# Editing a minibinder against a bacterial ATP-grasp protein

The target was a bacterial ATP-grasp domain-containing protein, or possibly one domain of it.

Target sequence: MHQLIEKARREGRHLLEPEVLSLLEDYGIHVPRYTLIHNEDEALKASRSIGWPVVMKVVSPDIIHKTESGGVFIGLQNEKQVSEAFSQLYALESKENRIEGLIIYPFQKHDVELSVGMVRDLQFGPVITFGLGGIWIEVFRDIAYGIAPLSHKEAEDMLDSIRAHSILKGMRKRSPADRKALCELLIRLSQMAMKEDAIKEIDLNPVFPMEKGYFIADGRVIL

Starting minibinder sequence: MSKKRKKQAKKLKKRMDKAYEEFRERDGGPDEEMREEIKKEYREFRKTYNDVMNSDSDDEDDEEEDFEILAQLFLRLYFMIRYARR

Predicted starting complex, target first:
């Protein structure tokens, strides 16, 4: 069992976002460059190092729905905006809302959002899912699934089985998505799910398809 | 169908009936076409379940193929419902 999973179980909580990102990296899944910070000077330094614009999110075992709670600021373009976001995020702290820090990473704008996940099924074991994400998910109803462990062929078939696969090929002035990287994401997620029996669900949403690689903008791991 | 596969199929049916009932009871999504598609898939799942459970075949390959079809319908529909809740 991975040390981060073991720790979260002992503490009776879900994994915090930096822990999710660290776990994903340990299984060979590419994650955005991120920095955990605990004060304003660290936030400003990290932002300068990462480059503008940045995203800043609260790290808290008590704040689960970050966007709805005011726990996320996106598209921060300068130090003044970072300082204001830092103050507002820490203003959420209370006896009921512990804040263990903030994370900062690059803001990536993209018009195509994917959803990649895993649900551990009582009868089939880990099932990997792949589809479109975003606001109009119900309009497309495009969901592919594969039972772990995934072969390379099965990962490719999942990408090709969604009805909107033409979007990944670069229609309407879009660069084609990096198929190899997306297949590797599915395979690595499958491998992680096979090794970590304690994980009940994984939700990587949104994932941005890129010409090279991909960008995981949000991730949750449920024990 | 073997006793093992019949038990597995019955469990899939129980799980799907529960998931579909919960889907019906919530406020509908914004897409009537999606709700009709889920209803159609549920009817197909139930029909396939009945066909599989009433099969007289003793052929082990037919048994496994029948269960695989049911499993594929289950996974497709289960995730359609789950996805619709988001």
């Amino acid at each position: 069992m991975h040390q981060l999973i073991e720790k979260a179980r002992r503490e009776g909580r879900h994994l915090l976002e930096p822990e999710v990102l660290s776990l994903l990296e340990d299984y060979g899944i590419h994650v955005p460059r991120y920095t955990l910070i605990h004060n304003e000077d660290e936030a400003l330094k990290a932002s300068r190092s990462i480059g503008w614009p940045v995203v800043m999110k609260v790290v808290s075992p008590d704040i689960i729905h970050k966007t709805e709670s005011g726990g996320v600021f996106i598209g921060l373009q300068n130090e003044k905006q970072v300082s204001e976001a830092f103050s507002q995020l820490y203003a959420l702290e209370s006896k009921e809302n512990r804040i263990e820090g903030l994370i900062i990473y690059p803001f990536q704008k993209h018009d195509v959002e994917l959803s990649v996940g895993m649900v551990r099924d009582l009868q089939f074991g880990p099932v990997i899912t792949f589809g479109l994400g975003g606001i109009w998910i119900e309009v497309f109803r495009d969901i592919a699934y594969g039972i772990a462990p995934l072969s390379h062929k099965e990962a490719e078939d999942m990408l090709d089985s969604i009805r909107a696969h033409s979007i990944l090929k670069g229609m309407r002035k879009r660069s084609p998505a990096d198929r190899k990287a997306l297949c590797e994401l599915l395979i690595r997620l499958s491998q992680m799910a096979m090794k970590e029996d304690a994980i009940k669900e994984i939700d990587l949403n949104p994932v941005f398809p890129m010409e090279k690689g991909y960008f995981i903008a949000d991730g949750r791991v449920i024990l | 169908m073997s006793k093992k596969r019949k038990k597995q199929a019955k469990k899939l049916k129980k799980r799907m009936d529960k998931a579909y009932e919960e889907f019906r009871e919530r406020d509908g999504g914004p897409d009537e076409e999606m709700r009709e598609e889920i209803k159609k898939e549920y009817r197909e799942f139930r029909k396939t379940y009945n066909d599989v459970m009433n099969s007289d075949s003793d052929d082990e390959d037919d048994e496994e193929e029948d269960f695989e079809i049911l499993a594929q319908l289950f996974l497709r529909l289960y995730f359609m419902i789950r996805y619709a809740r988001r």

All structures and outcomes described here came from model predictions, and none from experiment.

## The surface around target F124 and Y145

Round 1 made the binder edits L12->M/L75->F/Y83->H. In helix 1, L12 had rested against target Q123 and F124. In helix 3, L75 had touched target F124 and Y145, and Y83 had touched I143.

The combination was predicted to improve binding and became the parent sequence. The pose shifted: M12 kept F124, H83 lay against F140, and F75 spread across target D121, F124, V127, Y145 and I147. Binder F67 also reached F124, while A71 and F74 left it. A broad aromatic ring plausibly suited this largely nonpolar patch, although no edit could be credited alone.

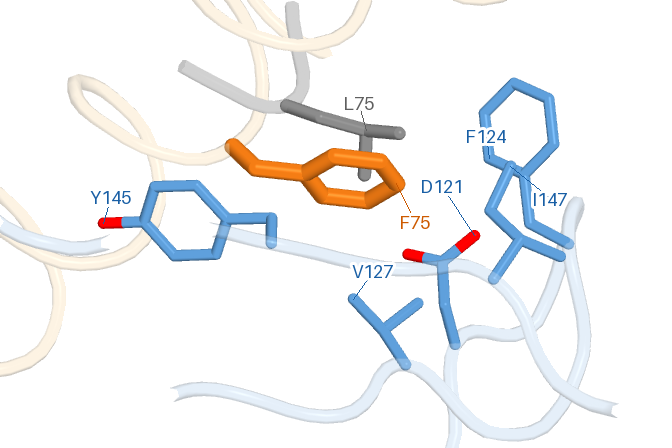
L75->F is shown with target D121, F124, V127, Y145 and I147, the old side chain in gray, the new one in orange and the target's residues in blue. In every panel, a dashed line is a polar contact in that particular model; the discussion ignores those that don't recur across predictions.

Round 2 tried K11->Y/E33->Q/F75->H. Binder K11 had leaned on target Q123, E33 in helix 2 on I137, and F75 on the patch around F124.

The calculation strongly disfavored this variant, and no reliable placement on the target emerged. A smaller, more polar histidine may have covered the patch poorly, but the other edits could also have contributed.

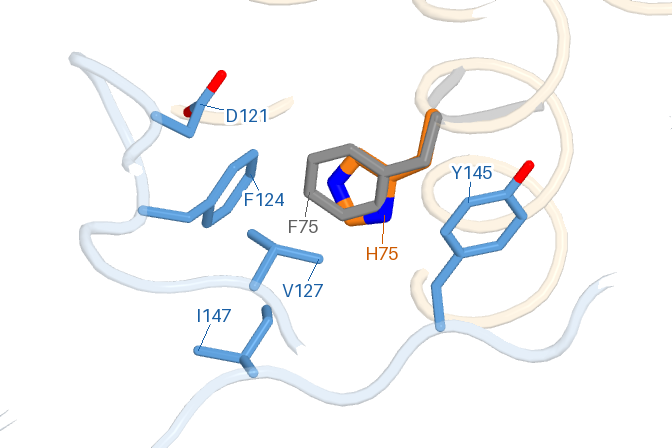
F75->H is shown near target F124, V127, Y145 and I147, with the variant laid onto the parent's pose.

## Target Q123 and the helix carrying F140 and R141

In round 3, the edits were Q8->M/K11->R/E41->R. Binder Q8 had made a backbone hydrogen bond with target Q123, K11 had touched that same residue, and E41 in helix 2 had formed a salt bridge with R141.

Binding was predicted to diminish sharply, and the binder's position became uncertain. Reversing a charge beside target R141 was a possible cause, but the grouped edits left that unproven.

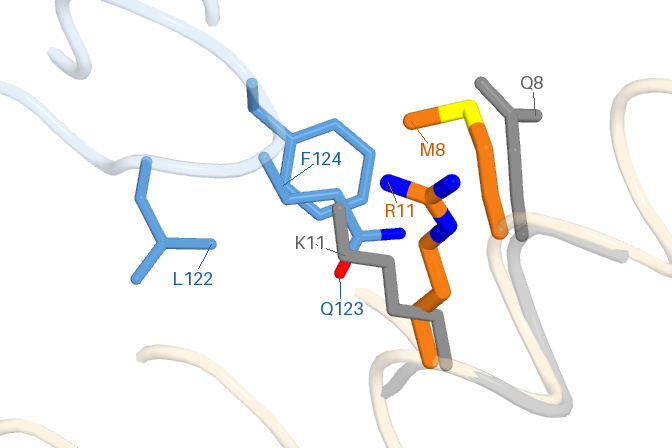
Q8->M/K11->R is shown beside target L122, Q123 and F124, with the variant overlaid on the parent's pose.

Round 4 tested R76->A alone. This helix 3 arginine had lain against target F140, R141 and Y145.

The edit was predicted to impair binding. Alanine only grazed F140 and Y145, and binder M34 lost its contact with target I137. Arginine offers a long hydrocarbon stem and a flat end group that can both rest on aromatic rings, and a methyl group probably could not replace them.

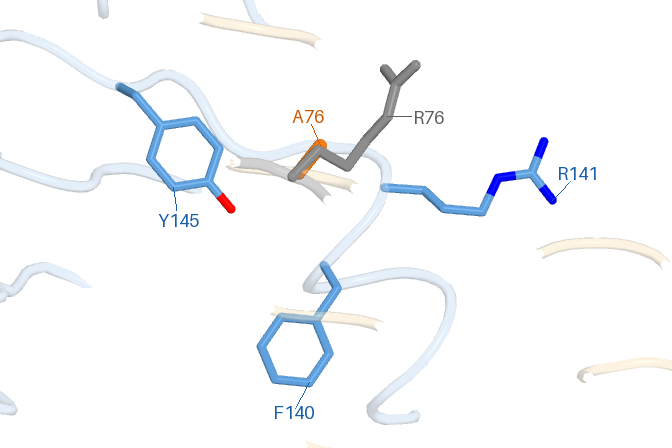
R76->A is shown with target F140, R141 and Y145.

## The target strands and the adjoining helix

Round 5 introduced F79->N in binder helix 3, where the phenylalanine had covered target V119, T129 and Y145.

Predicted binding diminished greatly, with no dependable pose remaining. The loss belonged to this single edit, and it suggested that a small polar amide was a poor substitute for a large hydrophobic ring on these strands.

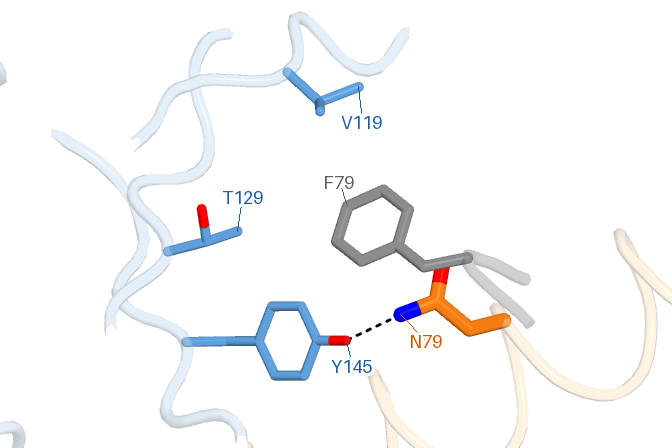
F79->N is shown with target V119, T129 and Y145.

Round 6 returned to the binder arginine that contacted target F140, R141 and Y145, this time with R76->V.

Valine was disfavored by the calculation. It retained R141 and Y145 but did not reach F140. Together with the alanine result, this suggested that the position needed length, although valine's poor fit to helices may have added a cost.

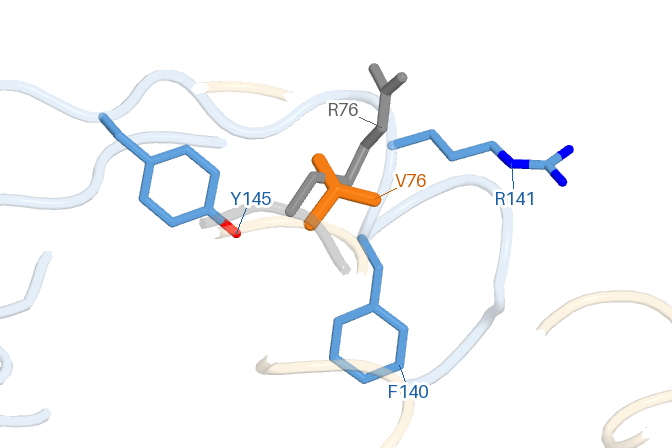
R76->V is shown alongside target F140, R141 and Y145.

Round 7 combined K11->R/F75->Y/R76->E. In the parent sequence, K11 touched target Q123, F75 occupied the patch around F124 and V127, and R76 lay along F140, R141 and Y145.

These edits were predicted to impair binding severely, and the model could not place the binder with confidence. Tyrosine may have pushed a hydroxyl into a nonpolar site, and glutamate lacked arginine's reach, but their effects could not be separated from each other or from K11->R.

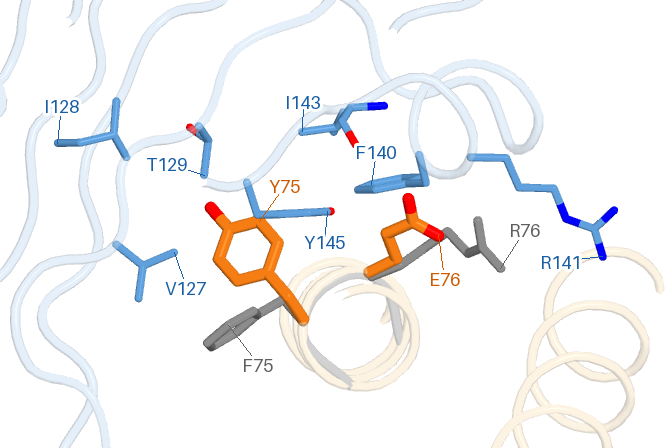
F75->Y/R76->E is shown near target V127, T129, F140, R141 and Y145, with the variant laid onto the parent's pose.

Round 8 made the edit M80->I in binder helix 3. The methionine had nestled against target F140.

The calculation disfavored the swap. Isoleucine merely brushed F140 and R141. Both side chains are hydrophobic, so shape was the likelier issue: flexible methionine could extend toward the ring, whereas isoleucine branches close to the backbone.

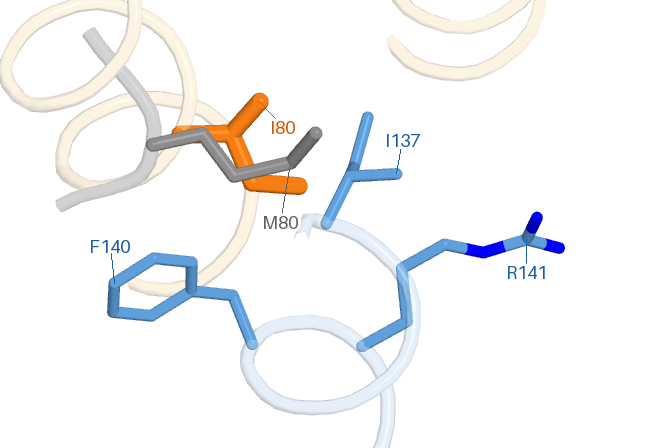
M80->I is shown with target I137, F140 and R141.

## The target loop from D121 to F124, and the W136 helix

Round 9 tested R15->W in binder helix 1. The arginine had formed a salt bridge with target D121, touched L122 and donated a hydrogen bond to Q123.

A large drop in binding was predicted, and no trustworthy pose was found. Tryptophan is bulky and uncharged, so it probably could not reproduce arginine's polar links to this loop.

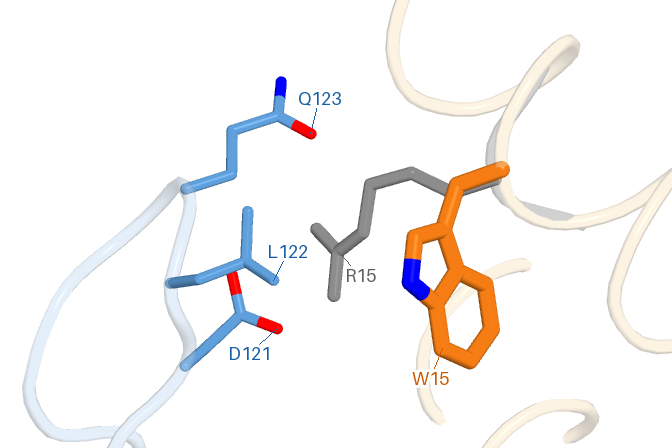
R15->W is shown beside target D121, L122 and Q123, with the variant overlaid on the parent's pose.

Round 10 brought Q8->E/D66->S/Y78->K. Binder Q8 had a backbone hydrogen bond with target Q123, while D66 and Y78 in helix 3 had no lasting contact with the target.

This set was predicted to boost binding and was adopted as the parent sequence. E8 preserved the hydrogen bond, S66 made no steady contact, and K78 formed a new salt bridge with target D121. A second positive partner for that aspartate was the most visible explanation, though the edits were not tested separately.

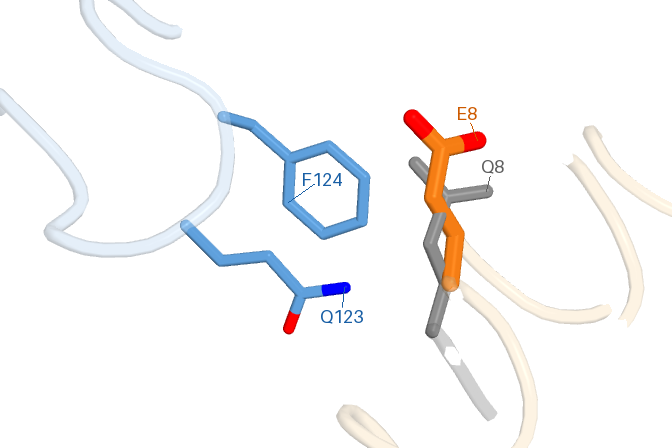
Q8->E is shown with target Q123 and F124.

For round 11, the edits were M34->W/E41->R/F67->W. Binder M34 in helix 2 had touched target I137, E41 had paired with R141, and F67 had rested on F124.

Predicted binding was essentially unchanged, so the parent sequence stayed. W34 covered target W136, I137 and F140, and W67 reached both F124 and I147. However, binder R41 now placed a positive charge near target R141, and R76 traded its packing on R141 for a hydrogen bond to the F140 backbone. Added packing may have offset repulsion. The result also showed that E41->R was tolerable in some settings, weakening it as the sole explanation for round 3.

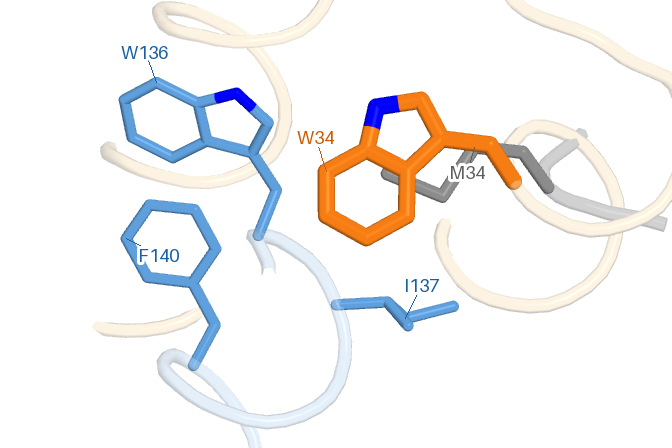
M34->W is shown against target W136, I137 and F140.

Round 12 applied E8->L/R15->Y/E41->M. Binder E8 and R15 had both hydrogen-bonded to target Q123, and R15 and E41 had formed salt bridges with D121 and R141, respectively.

The variant was heavily disfavored by the calculation and had no well-defined pose. Neutral side chains could sustain neither salt bridge. Given round 9, losing R15 was the leading suspect.

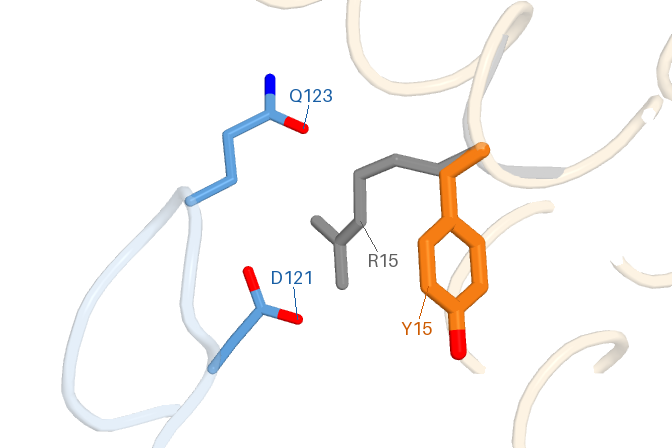
R15->Y is shown near target D121 and Q123, with the variant laid onto the parent's pose.

Round 13 made only R15->D, replacing the binder arginine that linked target D121 and Q123.

This was predicted to diminish binding steeply. The aspartate scarcely reached Q123 and made no bridge to D121, whose charge it shared. As with the aromatic replacements, the likely problem was the absence of a long, positive hydrogen-bond donor.

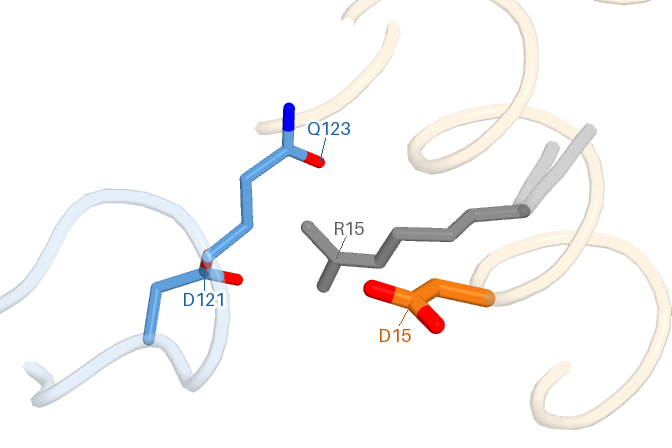
R15->D is shown with target D121 and Q123.

## Binder helices 2 and 3 across the target's nonpolar face

Round 14 tested A71->L in binder helix 3. This alanine had touched target F124 in the starting design but had no steady contact in the parent sequence.

The calculation favored leucine, and the edit was carried forward. L71 settled against target F124 and I147. Binder F75 gave up its own contact with I147, while F79 gained one with T129. The larger, helix-friendly side chain probably filled nonpolar space that alanine had left open.

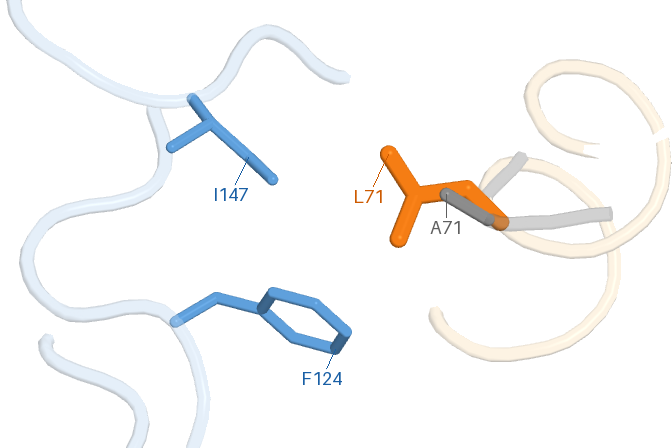
A71->L is shown with target F124 and I147.

Round 15 grouped R15->Q/Q72->V/F79->Y. Binder R15 had held target D121 and Q123, and Q72 in helix 3 had touched Y145 and hydrogen-bonded to its backbone. F79 had covered V119, T129, F140 and Y145.

Together they were predicted to impair binding greatly. Q15 only skimmed the target loop, and V72 still touched Y145 but lacked the hydrogen bond. Y79 hydrogen-bonded to target S115 and lay on T129, F140 and I143, leaving V119 and Y145. The new bond apparently did not repay the lost interactions, though blame could not be assigned to one edit.

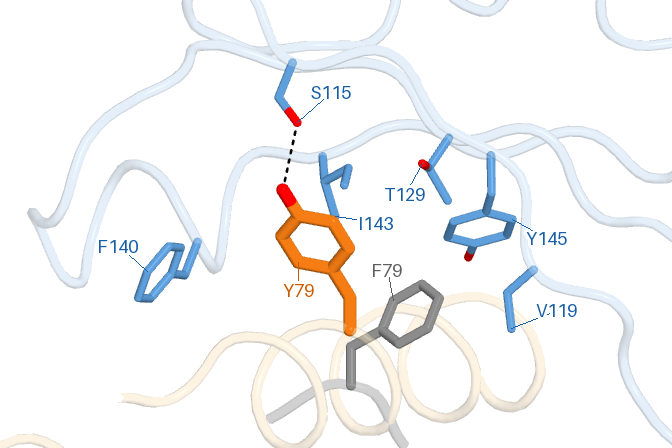
F79->Y is shown with target S115, V119, T129, F140, I143 and Y145.

Round 16 used M34->F/L71->E/F79->M. In the parent sequence, M34 touched target W136, L71 touched F124 and I147, and F79 spanned V119, T129, F140 and Y145.

The prediction was for greatly diminished binding. F34 lay on target I137 and F140, E71 kept only F124, and M79 kept only V119 and Y145. A charge on the nonpolar patch and the loss of the ring at position 79 were both plausible causes.

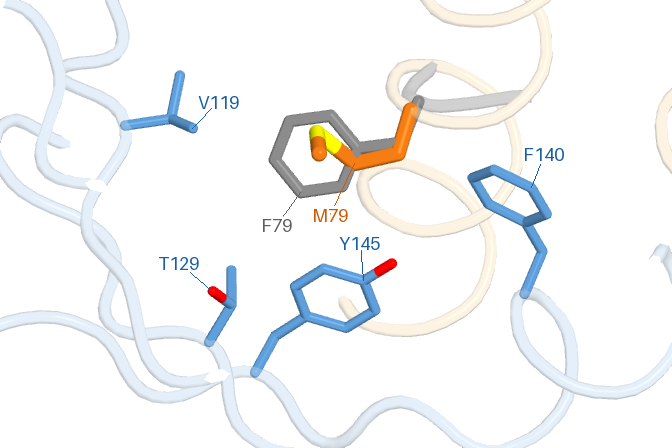
F79->M is shown among target V119, T129, F140 and Y145.

Round 17 tried K11->Q/M34->F/E36->Q. Binder K11 had touched target Q123 and M34 had touched W136, while E36 in helix 2 had no persistent contact.

The calculation found little difference, and the parent sequence was retained. Q11 still touched target Q123, F34 again lay on I137 and F140, and Q36 made no steady contact. Since M34->F was tolerated here, the loss in round 16 more likely arose at position 71, position 79 or both.

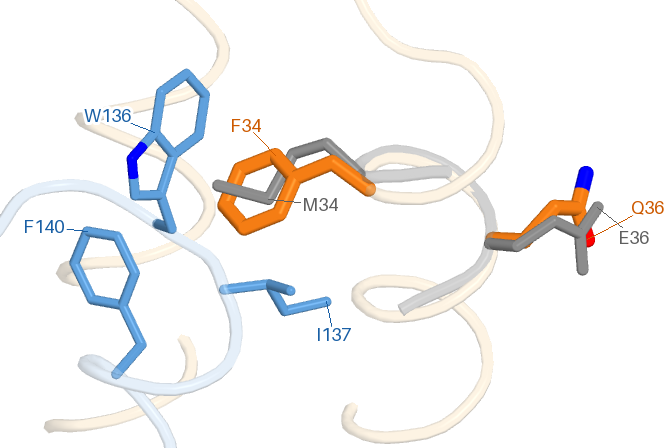
M34->F/E36->Q is shown near target W136, I137 and F140.

## What this target wants from a binder

The best design came from round 14 and carried Q8->E/L12->M/D66->S/A71->L/L75->F/Y78->K/Y83->H. It was predicted to bind far better than the starting design, with a confidently modelled interface.

Final sequence: MSKKRKKEAKKMKKRMDKAYEEFRERDGGPDEEMREEIKKEYREFRKTYNDVMNSDSDDEDDEEESFEILLQLFFRLKFMIRHARR

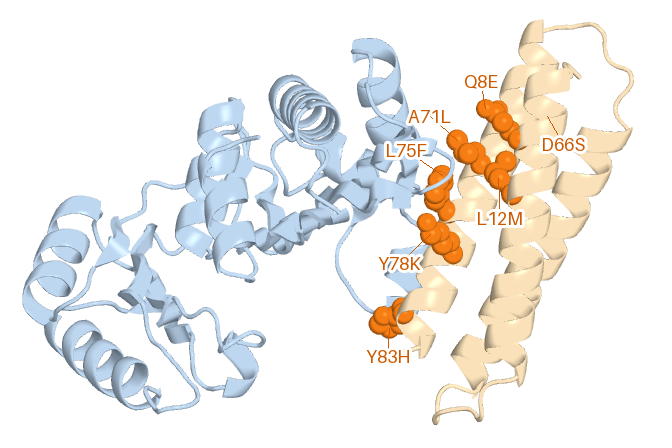
The whole final complex is shown with the target in pale blue, the binder in pale orange and the side chains that differ from the start as orange spheres.

The predictions favored a hydrophobic face on binder helix 3, with leucine at 71 against target F124 and I147, and phenylalanines at 75 and 79 over the strand surface around V119, V127, T129 and Y145. Long side chains, R76 and M80, were preferred against target F140. Single edits supported the choices at 71, 76, 79 and 80, whereas the case for F75 rested on grouped edits.

Among polar contacts, the predictions most clearly favored binder R15, linking target D121 and Q123. The K78 salt bridge to D121 and the Q72 hydrogen bond to the Y145 backbone also belonged to the best design, but neither was tested alone. Binder positions 11, 34 and 41 accepted some changes in combination, without a net predicted gain.

The calculations argued against replacing R15, shortening the side chain at 76, branching the one at 80 near the backbone, or putting a small polar residue at 79. More tentatively, they disfavored added polarity at 71 and 75, and tyrosine or methionine in place of F79.